Sequence changes in a two-helix minibinder against the competence protein ComK

The target is the competence protein ComK from Bacillaceae, the transcription factor that switches on DNA uptake in Bacillus subtilis. The sequence used here may be one domain of it.

Target sequence: MLTRYFINNETYAFHSNFDSCGDENSKVIEKERKIKVRKSPLKIVQDSYKHIGSDYNGAVRGARAILNRRNHIPVVYSGPAEIVLIQFPTTDHLGKIWIVNKYIDDVKPMEEDSTLIQMVNGHTIEIGLRFQLVHDRRMEATFLQTIALQRHSIIL

The binder is a minibinder of 68 residues, and its contacts come from two helices.

Starting binder sequence: SVDKELQQIEGILELMLRLREKSRDNRNAYRDYYEQFEELAAQATPADRARVERIRQYLDELAEFFAQ

The predicted pose of the binder on its target:
Amino acid sequence: MLTRYFINNETYAFHSNFDSCGDENSKVIEKERKIKVRKSPLKIVQDSYKHIGSDYNGAVRGARAILNRRNHIPVVYSGPAEIVLIQFPTTDHLGKIWIVNKYIDDVKPMEEDSTLIQMVNGHTIEIGLRFQLVHDRRMEATFLQTIALQRHSIIL
Amino acid sequence: SVDKELQQIEGILELMLRLREKSRDNRNAYRDYYEQFEELAAQATPADRARVERIRQYLDELAEFFAQ
């Protein structure tokens, strides 16, 4: 189980994984492997922003300036790398699932107001929200991904 | 696939229409989606016809909004 992990181009998703003591760790899904990390999903996100010299709360404010929502809003991690993060609840609503938008292949409704996300590598993740909410967040994230890339291209 | 990419463009344009005044800063995104749509529409099948027409309507509405 790793004690350090930063979001990178191999990172597809990561989610809450509670140990026998009730402590929140993470399971990370990468392109080629799955990794256990001794940090909560939110801690991974916060530490990743610091690692690139940025700030998670600043990214939230940036997303709010573009979108009409305030809570559980997608955030840009890196415009040039096209890494936009979306957060979702687990099906039991006890934990969080974070997904890198560009690696989503498809989104399909499931029974009981849940949604299945299919990643580009074939891995599937079940989300504790109904389809329309997941779809709307995906569209917000895709829009942010476009905006963030274009604005960096203008500066160059 | 073409049909999934058209579905994404449709959803994003619906979002841009809901954003209204915030969309004014995003003309470059509009142009990008317009260009992507034109390429995809050339490859669309008859099964995609209704979605293609909805997207054209959304693009027209956004164009009118930007012209104001």

All structures and all effects described below are computed from models of the complex; none has been measured, and whether any of these designs really binds is unknown.

The site on ComK is mostly helical. Met139, Phe143 and Ile147 give it a greasy centre, with Thr142, Thr146, Gln150 and Arg151 alongside. Arg64, Ala65 and Ile66 lie on another helix, followed by Leu67 and Asn68 in a loop. One side is acidic, with Asp105 and Asp106 on strands and Asp136 and Glu140 on a helix. In the starting binder, helix 1 places Lys4 in a salt bridge with Asp106, while Gln8, Ile12, Leu15, Met16 and Leu19 line the surface from Met139 to Phe143 and Leu67. On helix 2, Asn26 touches Phe143, the backbones of Asn28 and Ala29 hydrogen-bond to Gln150, and Tyr33 hydrogen-bonds to Thr146. Each variant below is built on the current lead, which at the outset is this starting binder.

The variant K4L, K22R, D25L is predicted to bind much worse than the starting binder, which remains the current lead. Lys4 holds the salt bridge with target Asp106, whereas Lys22 and Asp25, on helix 2, sit only at the fringes of Asn68 and Arg151. The model cannot place the variant reliably, so its new contacts are unknown. Leucine carries no charge to offer the aspartate, which may be part of the cost.

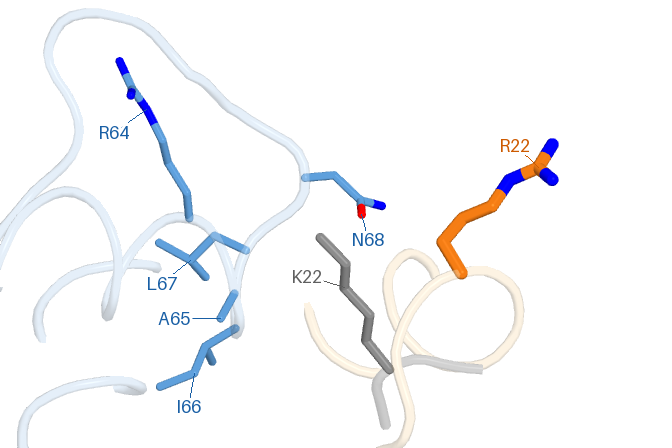
Close-up of K22R near target residues Arg64, Leu67 and Asn68, with the old side chain in gray, the new one in orange and the target's residues in blue. Throughout, dashed lines are the polar contacts of just the one model drawn; only those that persist from model to model count as bonds in the text.

With Q8L, A29V and L40A together, the variant strongly outperforms the starting binder in silico and becomes the current lead. Leu8 stays against target Met139, as Gln8 did. At position 29 a backbone hydrogen bond to Gln150 gives way to a valine side chain resting on Phe143, Thr146 and Ile147. Position 40 has no steady contact in either version. Lys4 now pairs with Asp105 instead of Asp106, and the backbone of Arg18 hydrogen-bonds to Asn68. Greater nonpolar contact with the greasy centre plausibly helps, though the three mutations are not separated.

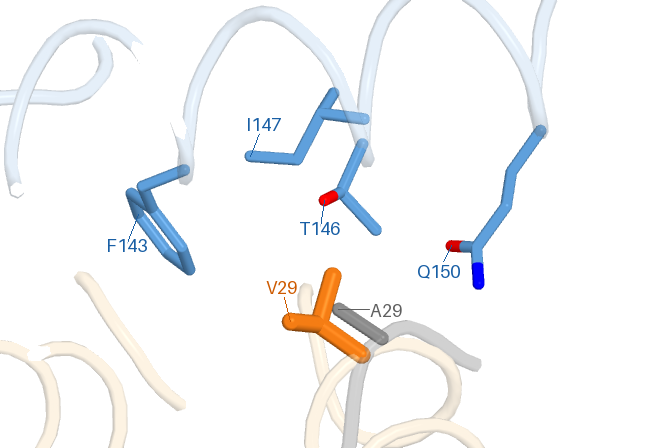
Close-up of A29V with target residues Phe143, Thr146, Ile147 and Gln150.

Next come I12Y, L19V and N26D, a combination predicted to destabilize the complex severely; the current lead is kept. Tyr12 still reaches target Thr142 and Phe143 but leaves Met139, and Val19 gives up Asn68. Asp26 exchanges a hydrogen bond to Arg151 for a salt bridge, while its contacts with Phe143 and Ile147 disappear. Lys4 also loses its bridge to Asp105, and Lys22 its bond to Arg64. The new salt bridge evidently does not make up for these losses in the prediction.

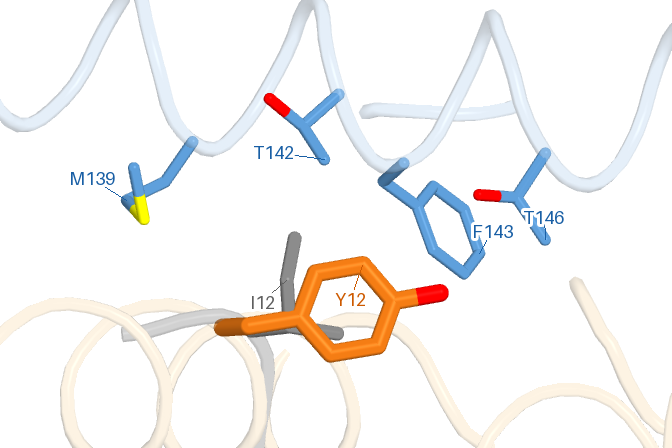
Close-up of I12Y with target residues Met139, Thr142, Phe143 and Thr146.

The pair K4E and L8H is predicted to impair binding strongly, so the current lead stands. Lys4 had formed a salt bridge with target Asp105 and lain against Asp106; Glu4 brings a negative charge close to Asp106 instead. His8 keeps Met139 and adds Thr142. Since position 8 loses no contact, repulsion between like charges at position 4 is the likelier problem, although the two mutations are not tested apart.

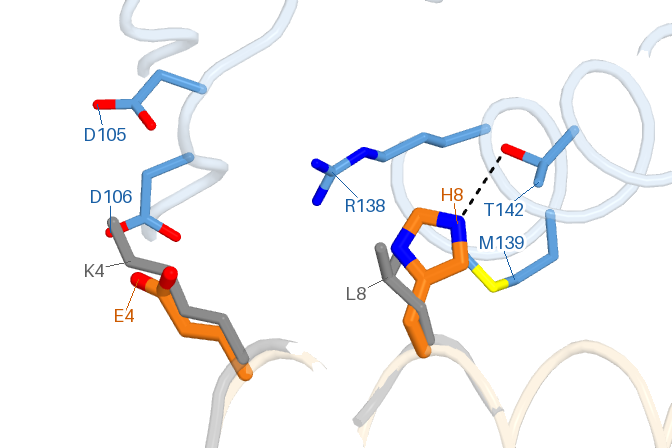
Close-up of L8H and K4E with target residues Asp105, Asp106, Met139 and Thr142.

For L8S, I12L and K22W, predicted binding is far weaker, and the current lead does not change. In that lead, Leu8 covers target Met139, Ile12 spans Met139, Thr142 and Phe143, and the Lys22 side chain hydrogen-bonds to the backbone of Arg64 and Leu67. The model finds no dependable placement for the variant. Small, polar serine is a poor replacement for leucine beside methionine, which may contribute, but the contacts cannot apportion the loss.

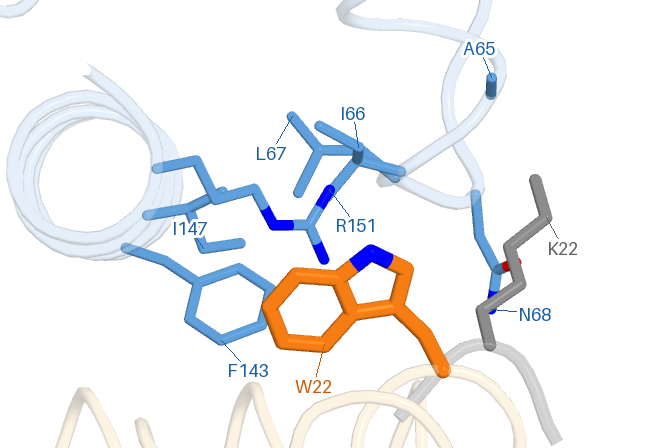
Close-up of K22W near target residues Ile66, Leu67, Asn68 and Phe143, laid onto the earlier design's pose.

The double variant Q7R, I12V is predicted to bind better and takes over as the current lead. Gln7 has no steady contact with the target, whereas Arg7 forms a salt bridge with Asp106. Val12 is smaller than isoleucine and keeps only Thr142, letting go of Met139 and Phe143. A positive charge facing the acidic strand is the natural explanation for the gain, and it would have to outweigh the thinner packing at position 12.

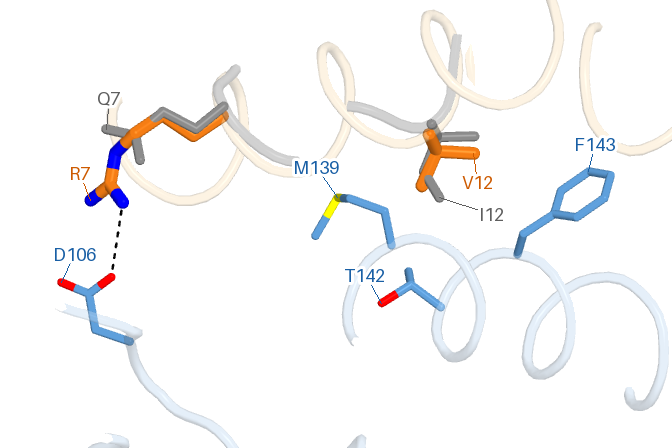
Close-up of I12V and Q7R with target residues Asp106, Met139, Thr142 and Phe143.

R7Y and K22Y are introduced together, and the variant underperforms in silico, leaving the current lead in place. Tyr7 trades the salt bridge with target Asp106 for a hydrogen bond and packing on His135. Tyr22 makes no steady contact, so the bonds of Lys22 to the backbone of Arg64 and Leu67 vanish. Asn26 also loses Ile147 and Arg151, while Asp32 gains a hydrogen bond to Gln150. Losing two positively charged side chains that both had partners fits the result.

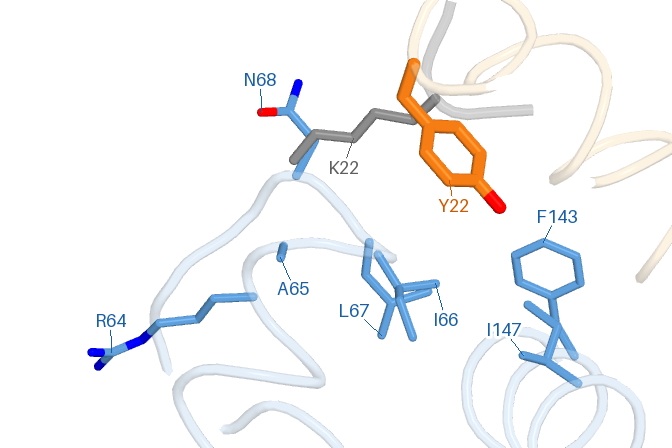
Close-up of K22Y with target residues Arg64, Leu67, Asn68 and Phe143.

On helix 2, the mutations N28E, V29A and D32I are made at once. The variant is predicted to stabilize the complex and becomes the current lead. Glu28 lies against target Gln150, replacing a backbone hydrogen bond to the same residue. Ala29 retains Phe143 but not Thr146 or Ile147, and Ile32 packs on Thr146 and Gln150, which Asp32 hardly reached. Elsewhere Leu15 gains Met139 and Lys22 gains Ile66, while Val12 leaves Thr142 and Asn26 leaves Phe143. A nonpolar side chain at position 32 may compensate for the smaller one at 29.

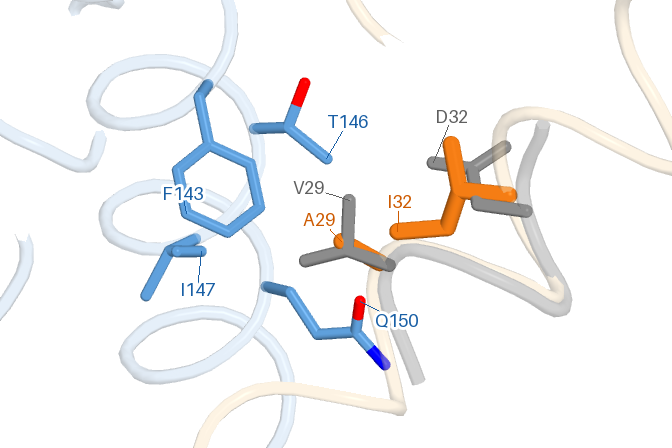
Close-up of V29A and D32I with target residues Phe143, Thr146, Ile147 and Gln150.

The variant R7E, L8H, L19Y is predicted to bind much worse, and the current lead is retained. The replaced side chains are Arg7, bridged to target Asp106; Leu8, on Met139 and Thr142; and Leu19, on Leu67, Asn68 and Phe143. No trustworthy pose emerges, so the new contacts cannot be described. Reversing the charge at position 7, opposite an aspartate, is a likely contributor.

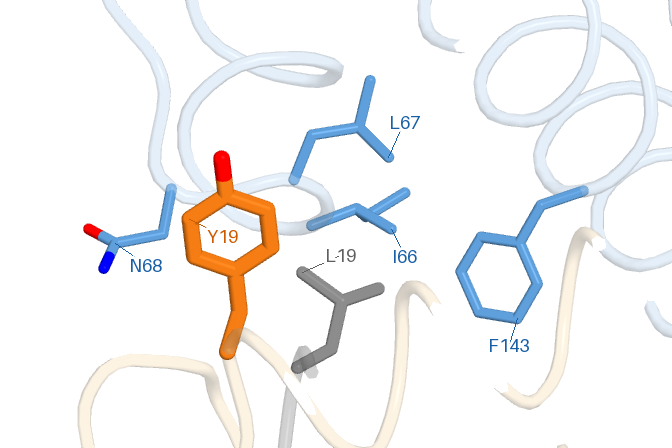
Close-up of L19Y with target residues Ile66, Leu67, Asn68 and Phe143.

L8K, L15I and L19I are combined on helix 1, and predicted binding is much weaker; the current lead holds. Lys8 keeps target Thr142 but not Met139, Ile15 loses Phe143, and Ile19 loses Asn68. The binder also shifts on the surface, breaking the salt bridge between Arg18 and Asp136 and the bond from Lys22 to the backbone of Arg64. A charged lysine in place of leucine next to Met139 probably costs something, but the isoleucines may share the blame.

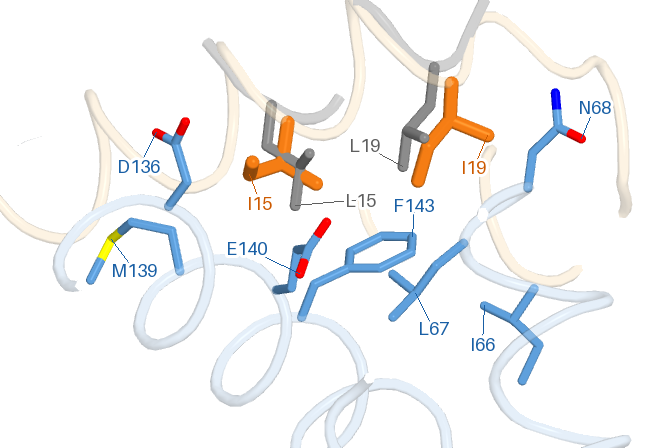
Close-up of L19I and L15I with target residues Leu67, Asn68, Met139, Glu140 and Phe143.

Mutations L15Q and Y33E give a variant that underperforms by a wide margin in silico, and the current lead is unchanged. Leu15 packs on target Met139, Glu140 and Phe143. Tyr33 hydrogen-bonds to Thr146 and, through its side chain, to the backbone of Thr142. The variant has no reliable pose. Polar glutamine is expected to suit the greasy surface less well than leucine, though the loss of the tyrosine may matter as much.

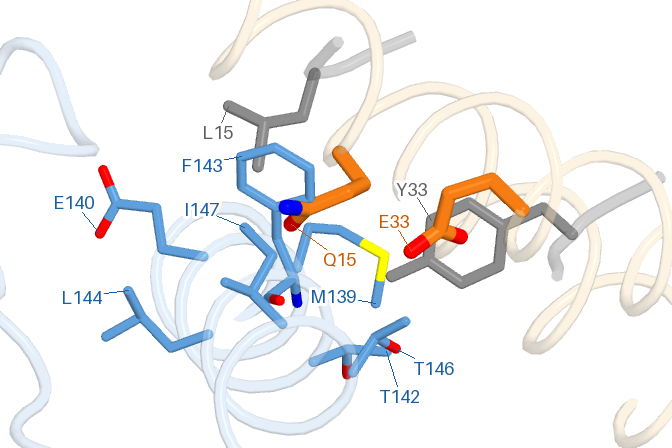
Close-up of L15Q and Y33E near target residues Met139, Glu140, Phe143 and Thr146, laid onto the earlier design's pose.

Changing G11N, I32L and Y33M together is predicted to destabilize the complex greatly, so the current lead remains. Gly11 passes close to target His135 and Met139 with little contact, Ile32 packs on Thr146 and Gln150, and Tyr33 bonds to Thr142 and Thr146. The model again offers no firm placement. Methionine cannot replace the hydrogen bonds of the tyrosine hydroxyl, a plausible part of the loss; the shares of the other two mutations are unclear.

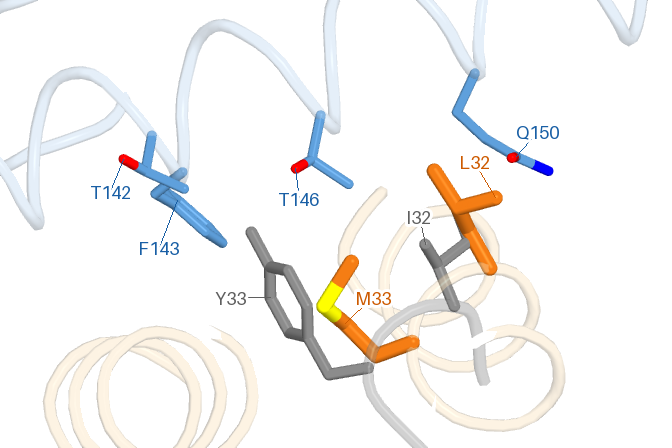
Close-up of Y33M and I32L with target residues Thr142, Phe143, Thr146 and Gln150.

The variant R18H, L19I, E28Y is predicted to bind worse than the current lead, which is kept. His18 gives up the salt bridge with target Asp136 and settles on Asn68 with a hydrogen bond. Ile19 loses Leu67. Tyr28 widens its contact from Gln150 to Thr146 and Ile155, yet Asn26 loses both Ile147 and Arg151. The missing salt bridge is one reasonable cause, and the extra tyrosine contacts do not offset the losses.

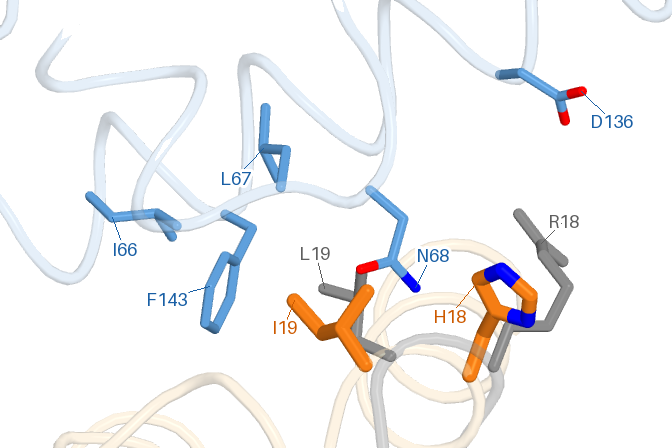
Close-up of L19I and R18H with target residues Leu67, Asn68, Asp136 and Phe143.

With G11K and E28D, predicted binding is much weaker, and the current lead stays. Gly11 lies near target His135 and Met139, and Glu28 rests on Gln150. Aspartate keeps the charge of glutamate on a shorter side chain, whereas lysine adds length and charge where there was no side chain at all. That bulk may be hard to fit, but without a dependable pose the contacts do not explain the result.

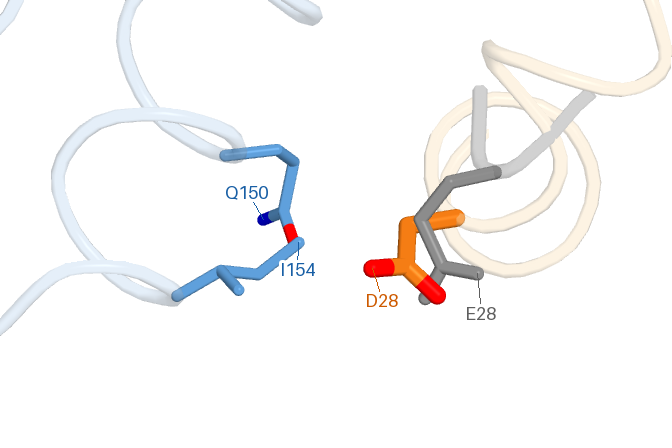
Close-up of E28D with target residues Gln150 and Ile154.

E28Y and Y33N form the next variant, which is predicted to impair binding, so the current lead is not replaced. Tyr28 touches target Thr146 as well as Gln150. Asn33, however, makes no steady contact, and the hydrogen bonds of Tyr33 to Thr146 and the Thr142 backbone are gone. Val12 recovers Thr142 and Asn26 recovers Phe143, while Lys22 leaves Ile66. The shorter side chain at position 33 is the most visible loss.

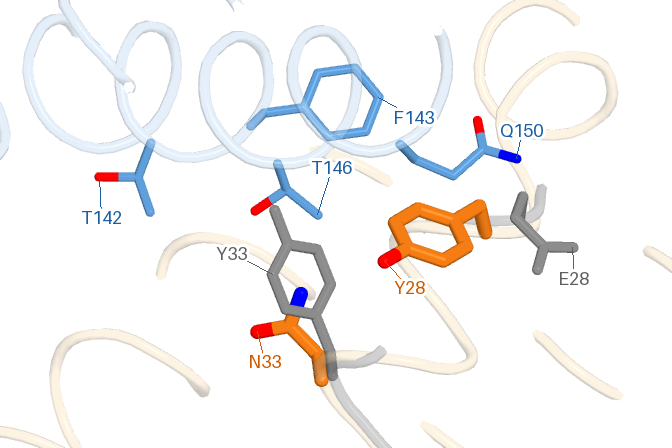
Close-up of E28Y and Y33N with target residues Thr142, Phe143, Thr146 and Gln150.

The variant R7E, L19P, N26A is predicted to bind far worse, and the current lead is retained. Glu7 sets a negative charge near target Asp106, Pro19 has no steady contact, and Ala26 loses Ile147 and the hydrogen bond to Arg151. The whole binder moves, and Leu15 parts from Phe143. Proline disrupts helices, so its place within helix 1 probably contributes, alongside the reversed charge.

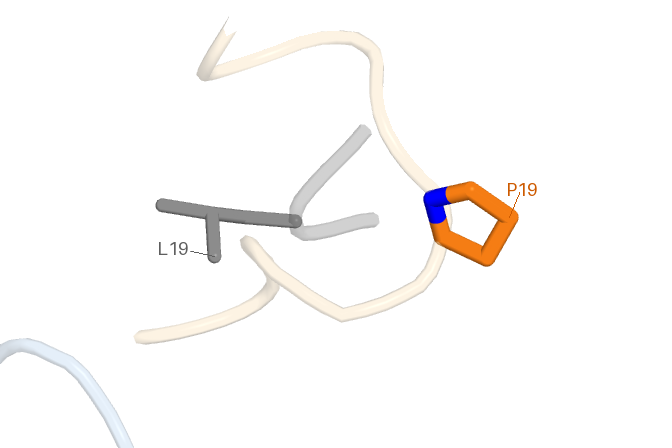
Close-up of L19P with the old binder laid onto the new pose, where no target residue is close enough to be drawn.

K4E, D25P and I32V together underperform heavily in silico, and the current lead is kept. Lys4 bridges target Asp105 and packs on Asp106, Asp25 hardly meets Arg151, and Ile32 covers Thr146 and Gln150. The model yields no reliable pose. Glutamate facing two aspartates is the clearest liability, though proline in helix 2 may also do harm.

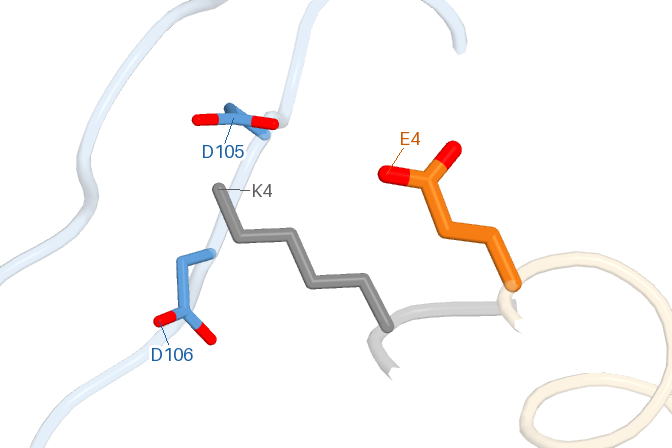
Close-up of K4E with target residues Asp105 and Asp106.

The best design overall is therefore the variant that introduced N28E, V29A and D32I. Compared with the starting binder it carries Q7R, Q8L, I12V, N28E, D32I and L40A, with position 29 back to alanine. It is predicted to bind far better than the starting binder, and its modelled interface is confident.

Final binder sequence: SVDKELRLIEGVLELMLRLREKSRDNREAYRIYYEQFEEAAAQATPADRARVERIRQYLDELAEFFAQ

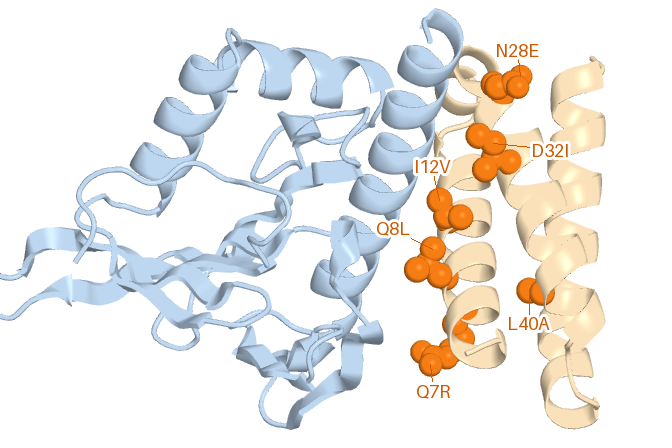
The whole final complex, with the target in pale blue, the binder in pale orange and the side chains that differ from the start as orange spheres.

What the predictions favor for this target is a greasy stripe flanked by positive charge. Because every variant combines mutations, the lessons for single positions remain tentative. Toward the acidic side, they favor lysine at position 4 for Asp105 and Asp106, arginine at 7 for Asp106 and arginine at 18 for Asp136. Glutamate at 4 or 7 appears only in variants predicted to be much worse, so negative charge facing these aspartates is best avoided.

Along helix 1, leucine is favored at positions 8, 15 and 19, against Met139, Phe143 and Leu67. Serine, histidine and lysine at 8, isoleucine and glutamine at 15, and valine, isoleucine, tyrosine and proline at 19 all occur in weaker predictions. Position 12 accepts isoleucine or valine, but the variants with tyrosine or leucine there do poorly. Met16 packs on Phe143 and is never varied. Gly11 is best left small, since both variants that replace it lose a reliable pose.

On helix 2, lysine at position 22 reaches the backbone of Arg64 and Leu67, and arginine, tryptophan and tyrosine do not improve on it in any combination. Asparagine at 26 serves Ile147 and Arg151 better than aspartate or alanine appears to. Position 28 works with asparagine or glutamate beside Gln150, while position 29 tolerates alanine or valine near Phe143. Isoleucine at 32 suits Thr146 and Gln150, and tyrosine at 33 supplies hydrogen bonds to Thr142 and Thr146 that glutamate, methionine and asparagine are not seen to replace. More contacts alone are no guarantee: tyrosine at 28 touches more of the target, yet both variants that carry it are predicted to bind worse.